Student: The target is a DUF3850 domain-containing protein from Gammaproteobacteria, possibly just one domain of it: MKKHELKIDSILYKAVRTGVKTAEIRKDDRNYQVGDILIFSPVDNLTQKSVSPDFCCREVTHKLDGGQYGIEKGYCLLSMKNI

The starting minibinder, 94 residues long, is: SLRAKFSVLYWMAKQLARARRAGDEAAIAHVKREIGKVLRRIVAEPGVTPELIKEELEIAARLDPANGEPQDVDSEEVKEEAYQFAVAALKAHQ

The two are predicted to dock like this:
């Protein structure tokens, strides 16, 4: 089990925070695994600066490797749930 | 999973230590609220004891990526504070 601290656009952060967004697409440069923890921090997408000290945590429940279903090879789709 | 809850609790206790050092009152308040949420979920699990809490926090600290990271927090202090939070929540639940 690894914890991955991820910056996310503040608009998308709100969707994760409220439970509306339950999946995340990422470049698989961190070797995400089922059971890993995603820790999202909201940033301004243009400046990459933090917009607040808020964070939310999710547990990875499924990993779909890219190169299929229109997802680029080297990326993955991560399904996630509340902790 | 209960393992995930303790892993997050340990991580949040690190953030609390960092926020206190920075004097960031907004971050302190936010982290404390999130700690409270995860603690309520931990104590709702059957079979949680002070011994289990201690064991899980040792695992959480060991699994925390330490290599190559700056040592800006004391892992033993973080474990101790997380332990005290969890034991207090367990007593309040019972």
């Amino acid at each position: 089990m690894k914890k991955h601290e991820l910056k996310i656009d503040s608009i998308l952060y709100k969707a994760v925070r409220t439970g509306v967004k339950t999946a995340e697409i990422r470049k698989d440069d961190r070797n995400y695994q089922v059971g890993d923890i995603l820790i999202f921090s909201p940033v301004d997408n243009l400046t990459q600066k933090s917009v607040s000290p808020d964070f939310c945590c999710r547990e990875v429940t499924h990993k779909l490797d890219g190169g299929q279903y229109g997802i680029e090879k080297g990326y993955c789709l991560l399904s996630m749930k509340n902790i | 999973s209960l393992r995930a809850k303790f892993s997050v609790l340990y991580w949040m206790a690190k953030q609390l230590a960092r926020a206190r050092r920075a004097g960031d009152e907004a971050a302190i308040a936010h982290v404390k609220r999130e700690i409270g949420k995860v603690l309520r979920r931990i104590v709702a699990e059957p079979g949680v004891t002070p011994e289990l809490i201690k064991e899980e926090l040792e695992i959480a600290a060991r699994l925390d990526p330490a290599n190559g990271e700056p040592q800006d927090v004391d892992s033993e202090e973080v474990k101790e504070e997380a332990y005290q939070f969890a034991v207090a929540a367990l007593k309040a639940h019972q």

Where do they meet?

Tutor: The binder's first two helices cover a hydrophobic patch of target Ile37, Ile39, Phe55, Cys57 and Ile83, bordered by charged Lys3, Glu5, Arg17, Asp54 and Glu59. All structures and mutation effects here are inferred by computation, not measured. Each round is compared with the parent sequence, the best design so far.

Student: Does changing valine 8 to methionine and aspartate 64 to leucine strengthen binding?

Tutor: No, predicted binding gets weaker. In the first helix, Val8 rests against target Ile37, Cys57 and Ile83, and methionine also reaches Ile39. Leu64 gives up aspartate's slight contact with target Lys3, and binder Glu69 ends up near the like-charged target Glu5. Neither mutation can be blamed alone, and the parent sequence stays.

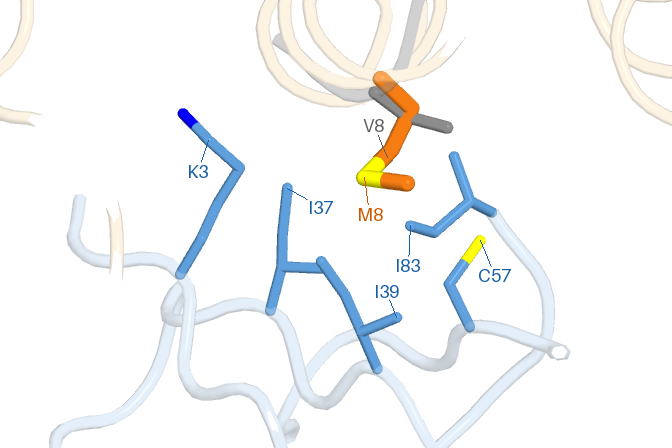
Valine 8 to methionine, with the old side chain gray, the new one orange, and target residues including Ile37, Ile39, Cys57 and Ile83 blue. Here and below, any dashes link polar atoms that lie close in one sampled model; a bond that most other predictions lack is treated as absent in the text.

Student: What is the net effect of methionine 12 to leucine?

Tutor: A predicted net loss. Both side chains touch target Phe55, but neighboring binder Trp11 loses its hydrogen bond and packing with target Glu5. Branched leucine may fit less easily than flexible methionine, disturbing the tryptophan.

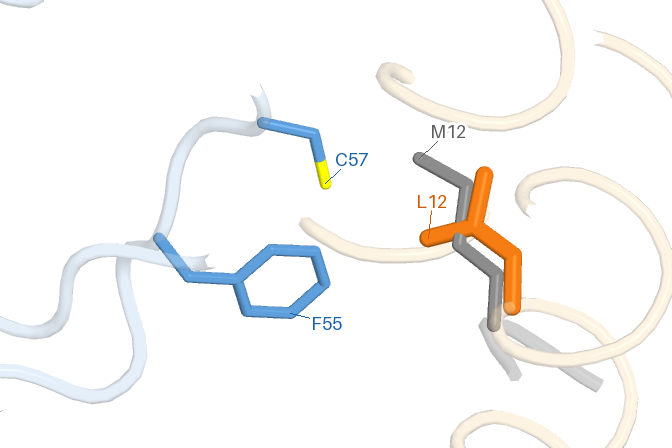
Methionine 12 to leucine, with target Phe55 and Cys57.

Student: With valine 31 to phenylalanine, is the complex more or less stable?

Tutor: Less stable, in the prediction. This second-helix position still meets target Phe55, but binder His30 trades its hydrogen bonds to target Asp54 and the Phe55 backbone for one to the Pro53 backbone. The bulky ring probably displaces the helix.

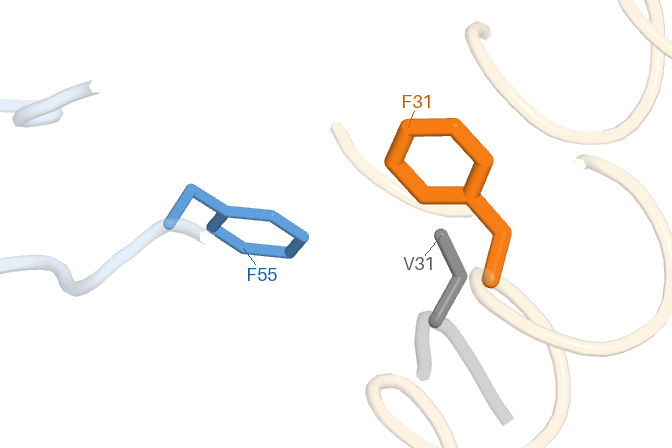
Valine 31 to phenylalanine, beside target Phe55.

Student: Would leucine 63 to glutamate tighten or loosen the grip?

Tutor: It is predicted to tighten it, and Glu63 enters the parent sequence. Leu63, in the third helix, only grazes target Met1, and glutamate has no lasting partner, so the contacts don't explain the gain.

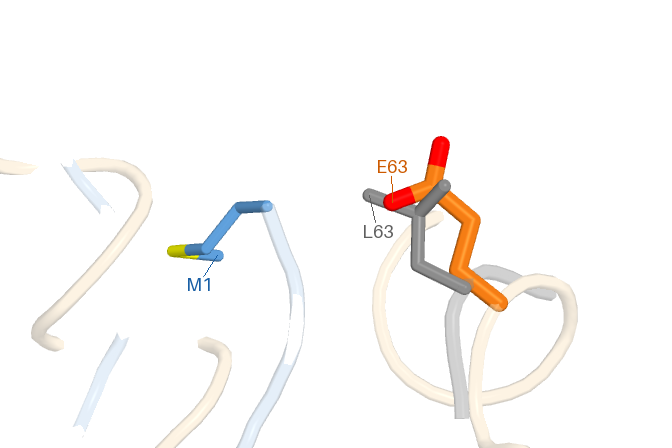
Leucine 63 to glutamate, near target Met1.

Student: Does tyrosine 83 to phenylalanine strengthen binding?

Tutor: No, computed binding stays about the same. With or without its hydroxyl, this fourth-helix ring makes no regular contact with the target. Tyrosine stays.

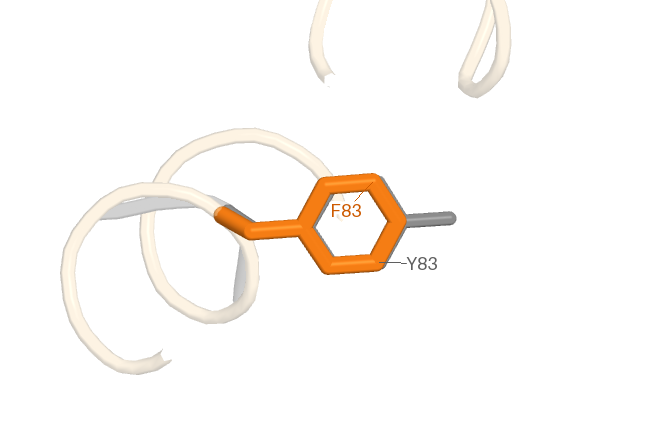
Tyrosine 83 to phenylalanine, with no target residue close enough to draw.

Student: What is the net effect of alanine 27 to leucine with glutamate 34 to aspartate?

Tutor: A large predicted loss. Leu27 touches target Pro53 as alanine does. Asp34 keeps glutamate's contact with target Phe55, but the shorter side chain puts its negative charge near target Asp54. Binder His30 loses its packing and hydrogen bond with Phe55, and binder Ala4 leaves target Ile37. Repulsion, added bulk or both could be responsible.

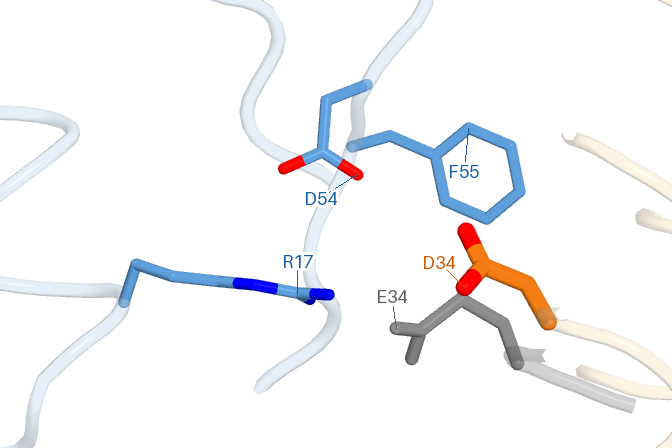
Glutamate 34 to aspartate, with target Arg17, Asp54 and Phe55.

Student: Would valine 31 to glutamate make the complex more or less stable?

Tutor: Far less stable, by prediction. Glutamate still lies against target Phe55, but a ring face offers a carboxylate little in return for shedding water. Binder His30 loses its bond to the Phe55 backbone, and binder Glu34 nears target Asp54. Taken with the phenylalanine result, this suggests position 31 needs something compact and nonpolar.

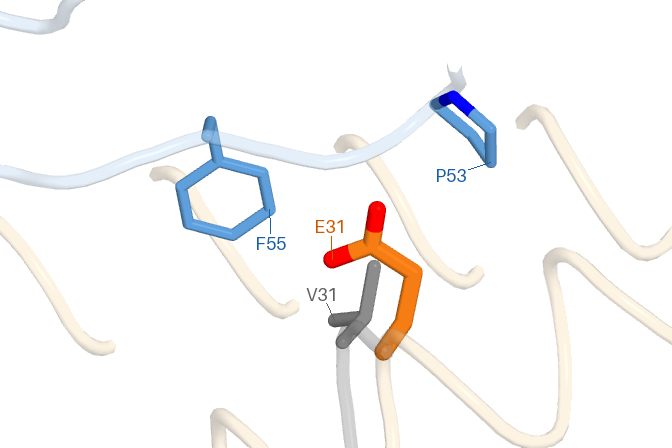
Valine 31 to glutamate, with target Pro53 and Phe55.

Student: Would arginine 3 to lysine with serine 7 to glutamate tighten or loosen the grip?

Tutor: Likely neither, the predictions say. Position 3 touches target Met1 either way. Glu7 replaces serine's hydrogen bond to target Lys3 with a salt bridge and reaches target Met1 and Ile37. Exposed salt bridges often barely repay their desolvation cost, which may apply here. The pair is left out.

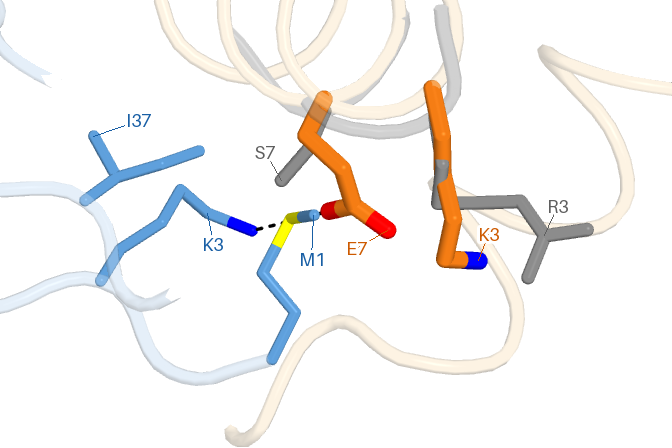
Serine 7 to glutamate and arginine 3 to lysine, with target Met1, Lys3 and Ile37.

Student: Does alanine 4 to glutamate strengthen binding?

Tutor: No, predicted binding gets much weaker. Ala4 sits against target Ile37. Glutamate also reaches target Met1 and Glu59, but that brings negative charges together, and the backbone of binder Ser1 loses its hydrogen bond to Glu59. Repulsion probably outweighs the extra packing.

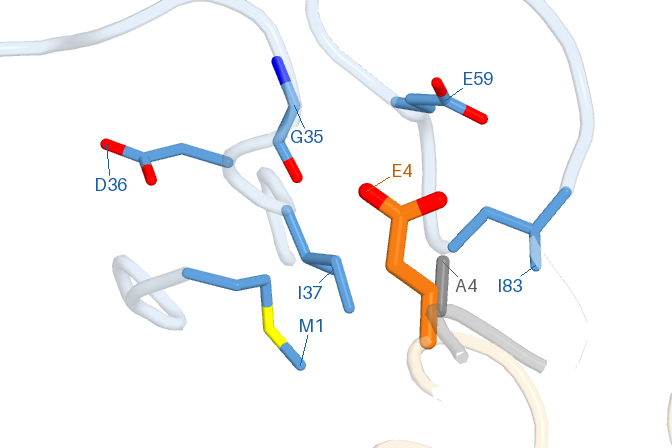
Alanine 4 to glutamate, with target residues including Met1, Ile37 and Glu59.

Student: What is the net effect of alanine 26 to arginine with asparagine 67 to glutamate?

Tutor: A predicted net gain, and both join the parent sequence. Arginine's long side chain lies against target Pro53, which alanine only brushes. Loop position 67 has no settled target contact before or after, but nearby binder Asp64 gains a salt bridge to target Lys3. Either mutation could be the contributor.

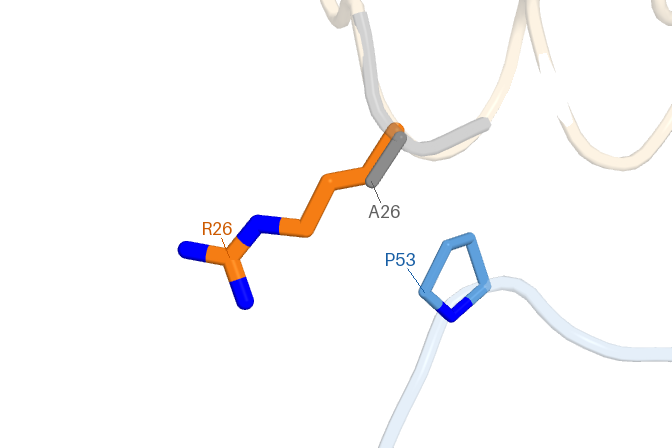
Alanine 26 to arginine, beside target Pro53.

Student: With glutamine 84 to arginine, is the complex more or less stable?

Tutor: About equally stable, as modelled. Neither side chain engages the target from this spot in the fourth helix, so the new charge has no partner there. Glutamine stays.

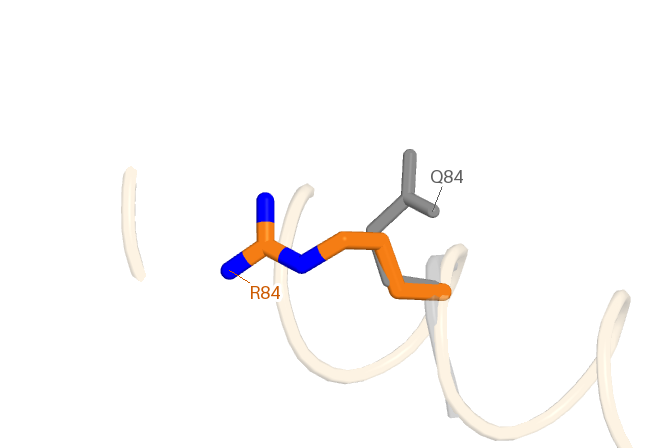
Glutamine 84 to arginine, with no target residue close enough to draw.

Student: Would alanine 89 to leucine tighten or loosen the grip?

Tutor: Neither is expected. This fourth-helix position is also off the interface, so leucine's larger surface covers nothing on the target. Alanine stays.

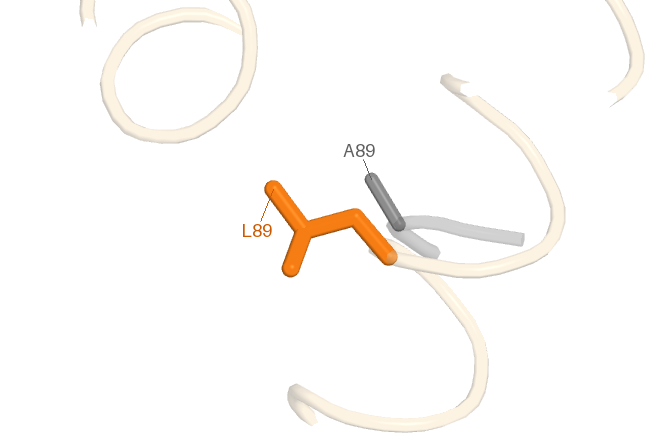
Alanine 89 to leucine, with no target residue within drawing range.

Student: Does alanine 4 to serine with histidine 30 to tyrosine strengthen binding?

Tutor: Yes, predicted binding strengthens, and both are carried forward. Small, uncharged Ser4 keeps the contact with target Ile37 and adds a hydrogen bond to target Glu59. Tyr30 retains histidine's contacts with target Asp54 and Phe55, including the bond to the Phe55 backbone. Its longer reach adds packing and a hydrogen bond with target Arg17. This round can't divide the credit.

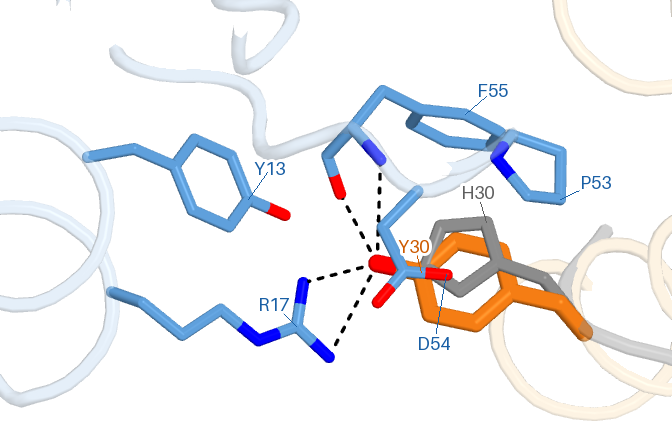
Histidine 30 to tyrosine, with target Tyr13, Arg17, Pro53, Asp54 and Phe55.

Student: What is the net effect of glutamine 84 to arginine with valine 87 to leucine?

Tutor: No net effect is predicted, and neither is kept. Both positions remain clear of the target. Binder Ser4 slips off target Ile37, at no evident cost.

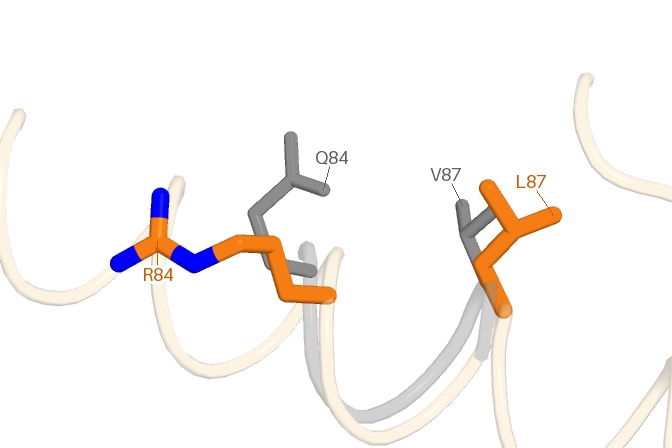
Glutamine 84 to arginine and valine 87 to leucine, with no target residue close enough to draw.

Student: With serine 4 to alanine and alanine 29 to arginine, is the complex more or less stable?

Tutor: About equally stable in the prediction, so the parent sequence stands. Ala4 still touches target Ile37 but loses serine's hydrogen bond to target Glu59, while binder Ser1 gains one. Position 29 has no consistent target contact either way. This suggests Tyr30 supplies most of the earlier gain, though Arg29 clouds the comparison.

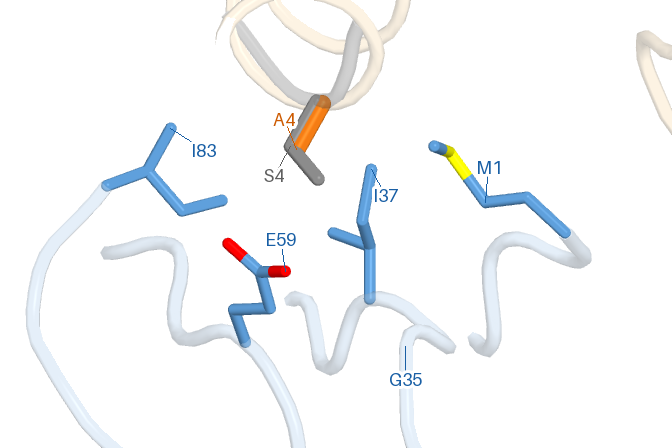
Serine 4 to alanine, with target residues including Ile37 and Glu59.

Student: Would aspartate 64 to asparagine tighten or loosen the grip?

Tutor: Likely neither, as computed. Neutral asparagine loses the salt bridge to target Lys3, but binder Glu63 forms one instead, and binder Ala66 meets target Glu5. The neighboring acid seems to compensate. Aspartate stays.

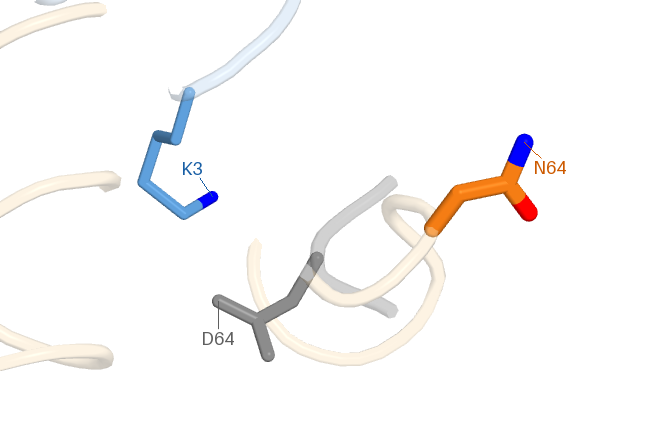
Aspartate 64 to asparagine, near target Lys3.

Student: Does alanine 17 to arginine strengthen binding?

Tutor: No, predicted binding is about the same. Although this position is in the binder's first helix, neither residue holds a contact with the target. Alanine stays.

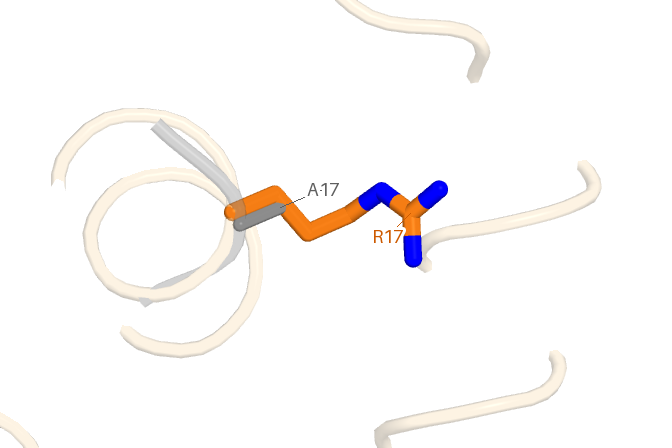
Alanine 17 to arginine in the binder, with no target residue close enough to draw.

Student: Which design comes out best overall?

Tutor: The one carrying Ser4, Arg26, Tyr30, Glu63 and Glu67. It is predicted to bind far better than the starting design, with a confidently modelled interface: SLRSKFSVLYWMAKQLARARRAGDERAIAYVKREIGKVLRRIVAEPGVTPELIKEELEIAAREDPAEGEPQDVDSEEVKEEAYQFAVAALKAHQ

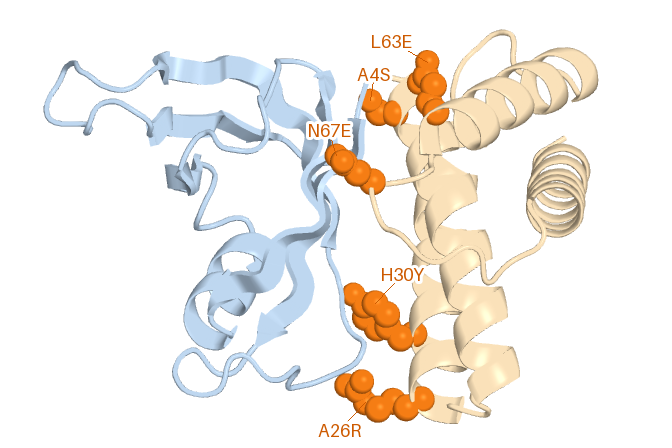
The final complex, with the target pale blue, the binder pale orange, and side chains that differ from the start as orange spheres.

Student: So what does this target want from a binder?

Tutor: The predictions favor a close hydrophobic fit. Binder Val8 covers target Ile37, Cys57 and Ile83, while binder Trp11, Met12 and Val31 surround target Phe55, with Trp11 also hydrogen bonding to target Glu5. Flexible methionine is preferred to leucine at 12, and compact, nonpolar valine at 31.

Around that core, they favor tyrosine at 30, spanning target Arg17 and Phe55, with binder Glu34 also pairing with Arg17. Position 4 suits small, uncharged alanine or serine. An acid at 63 or 64 can pair with target Lys3, though Asp64 itself appears replaceable.

They disfavor bulk or negative charge at 31, an acid at 4 beside target Glu59, and mutations that pull position 30 off the Phe55 backbone. Shortening Glu34 is suspect too, though it appears only alongside another mutation. The fourth-helix mutations, away from the target, offer no predicted gain.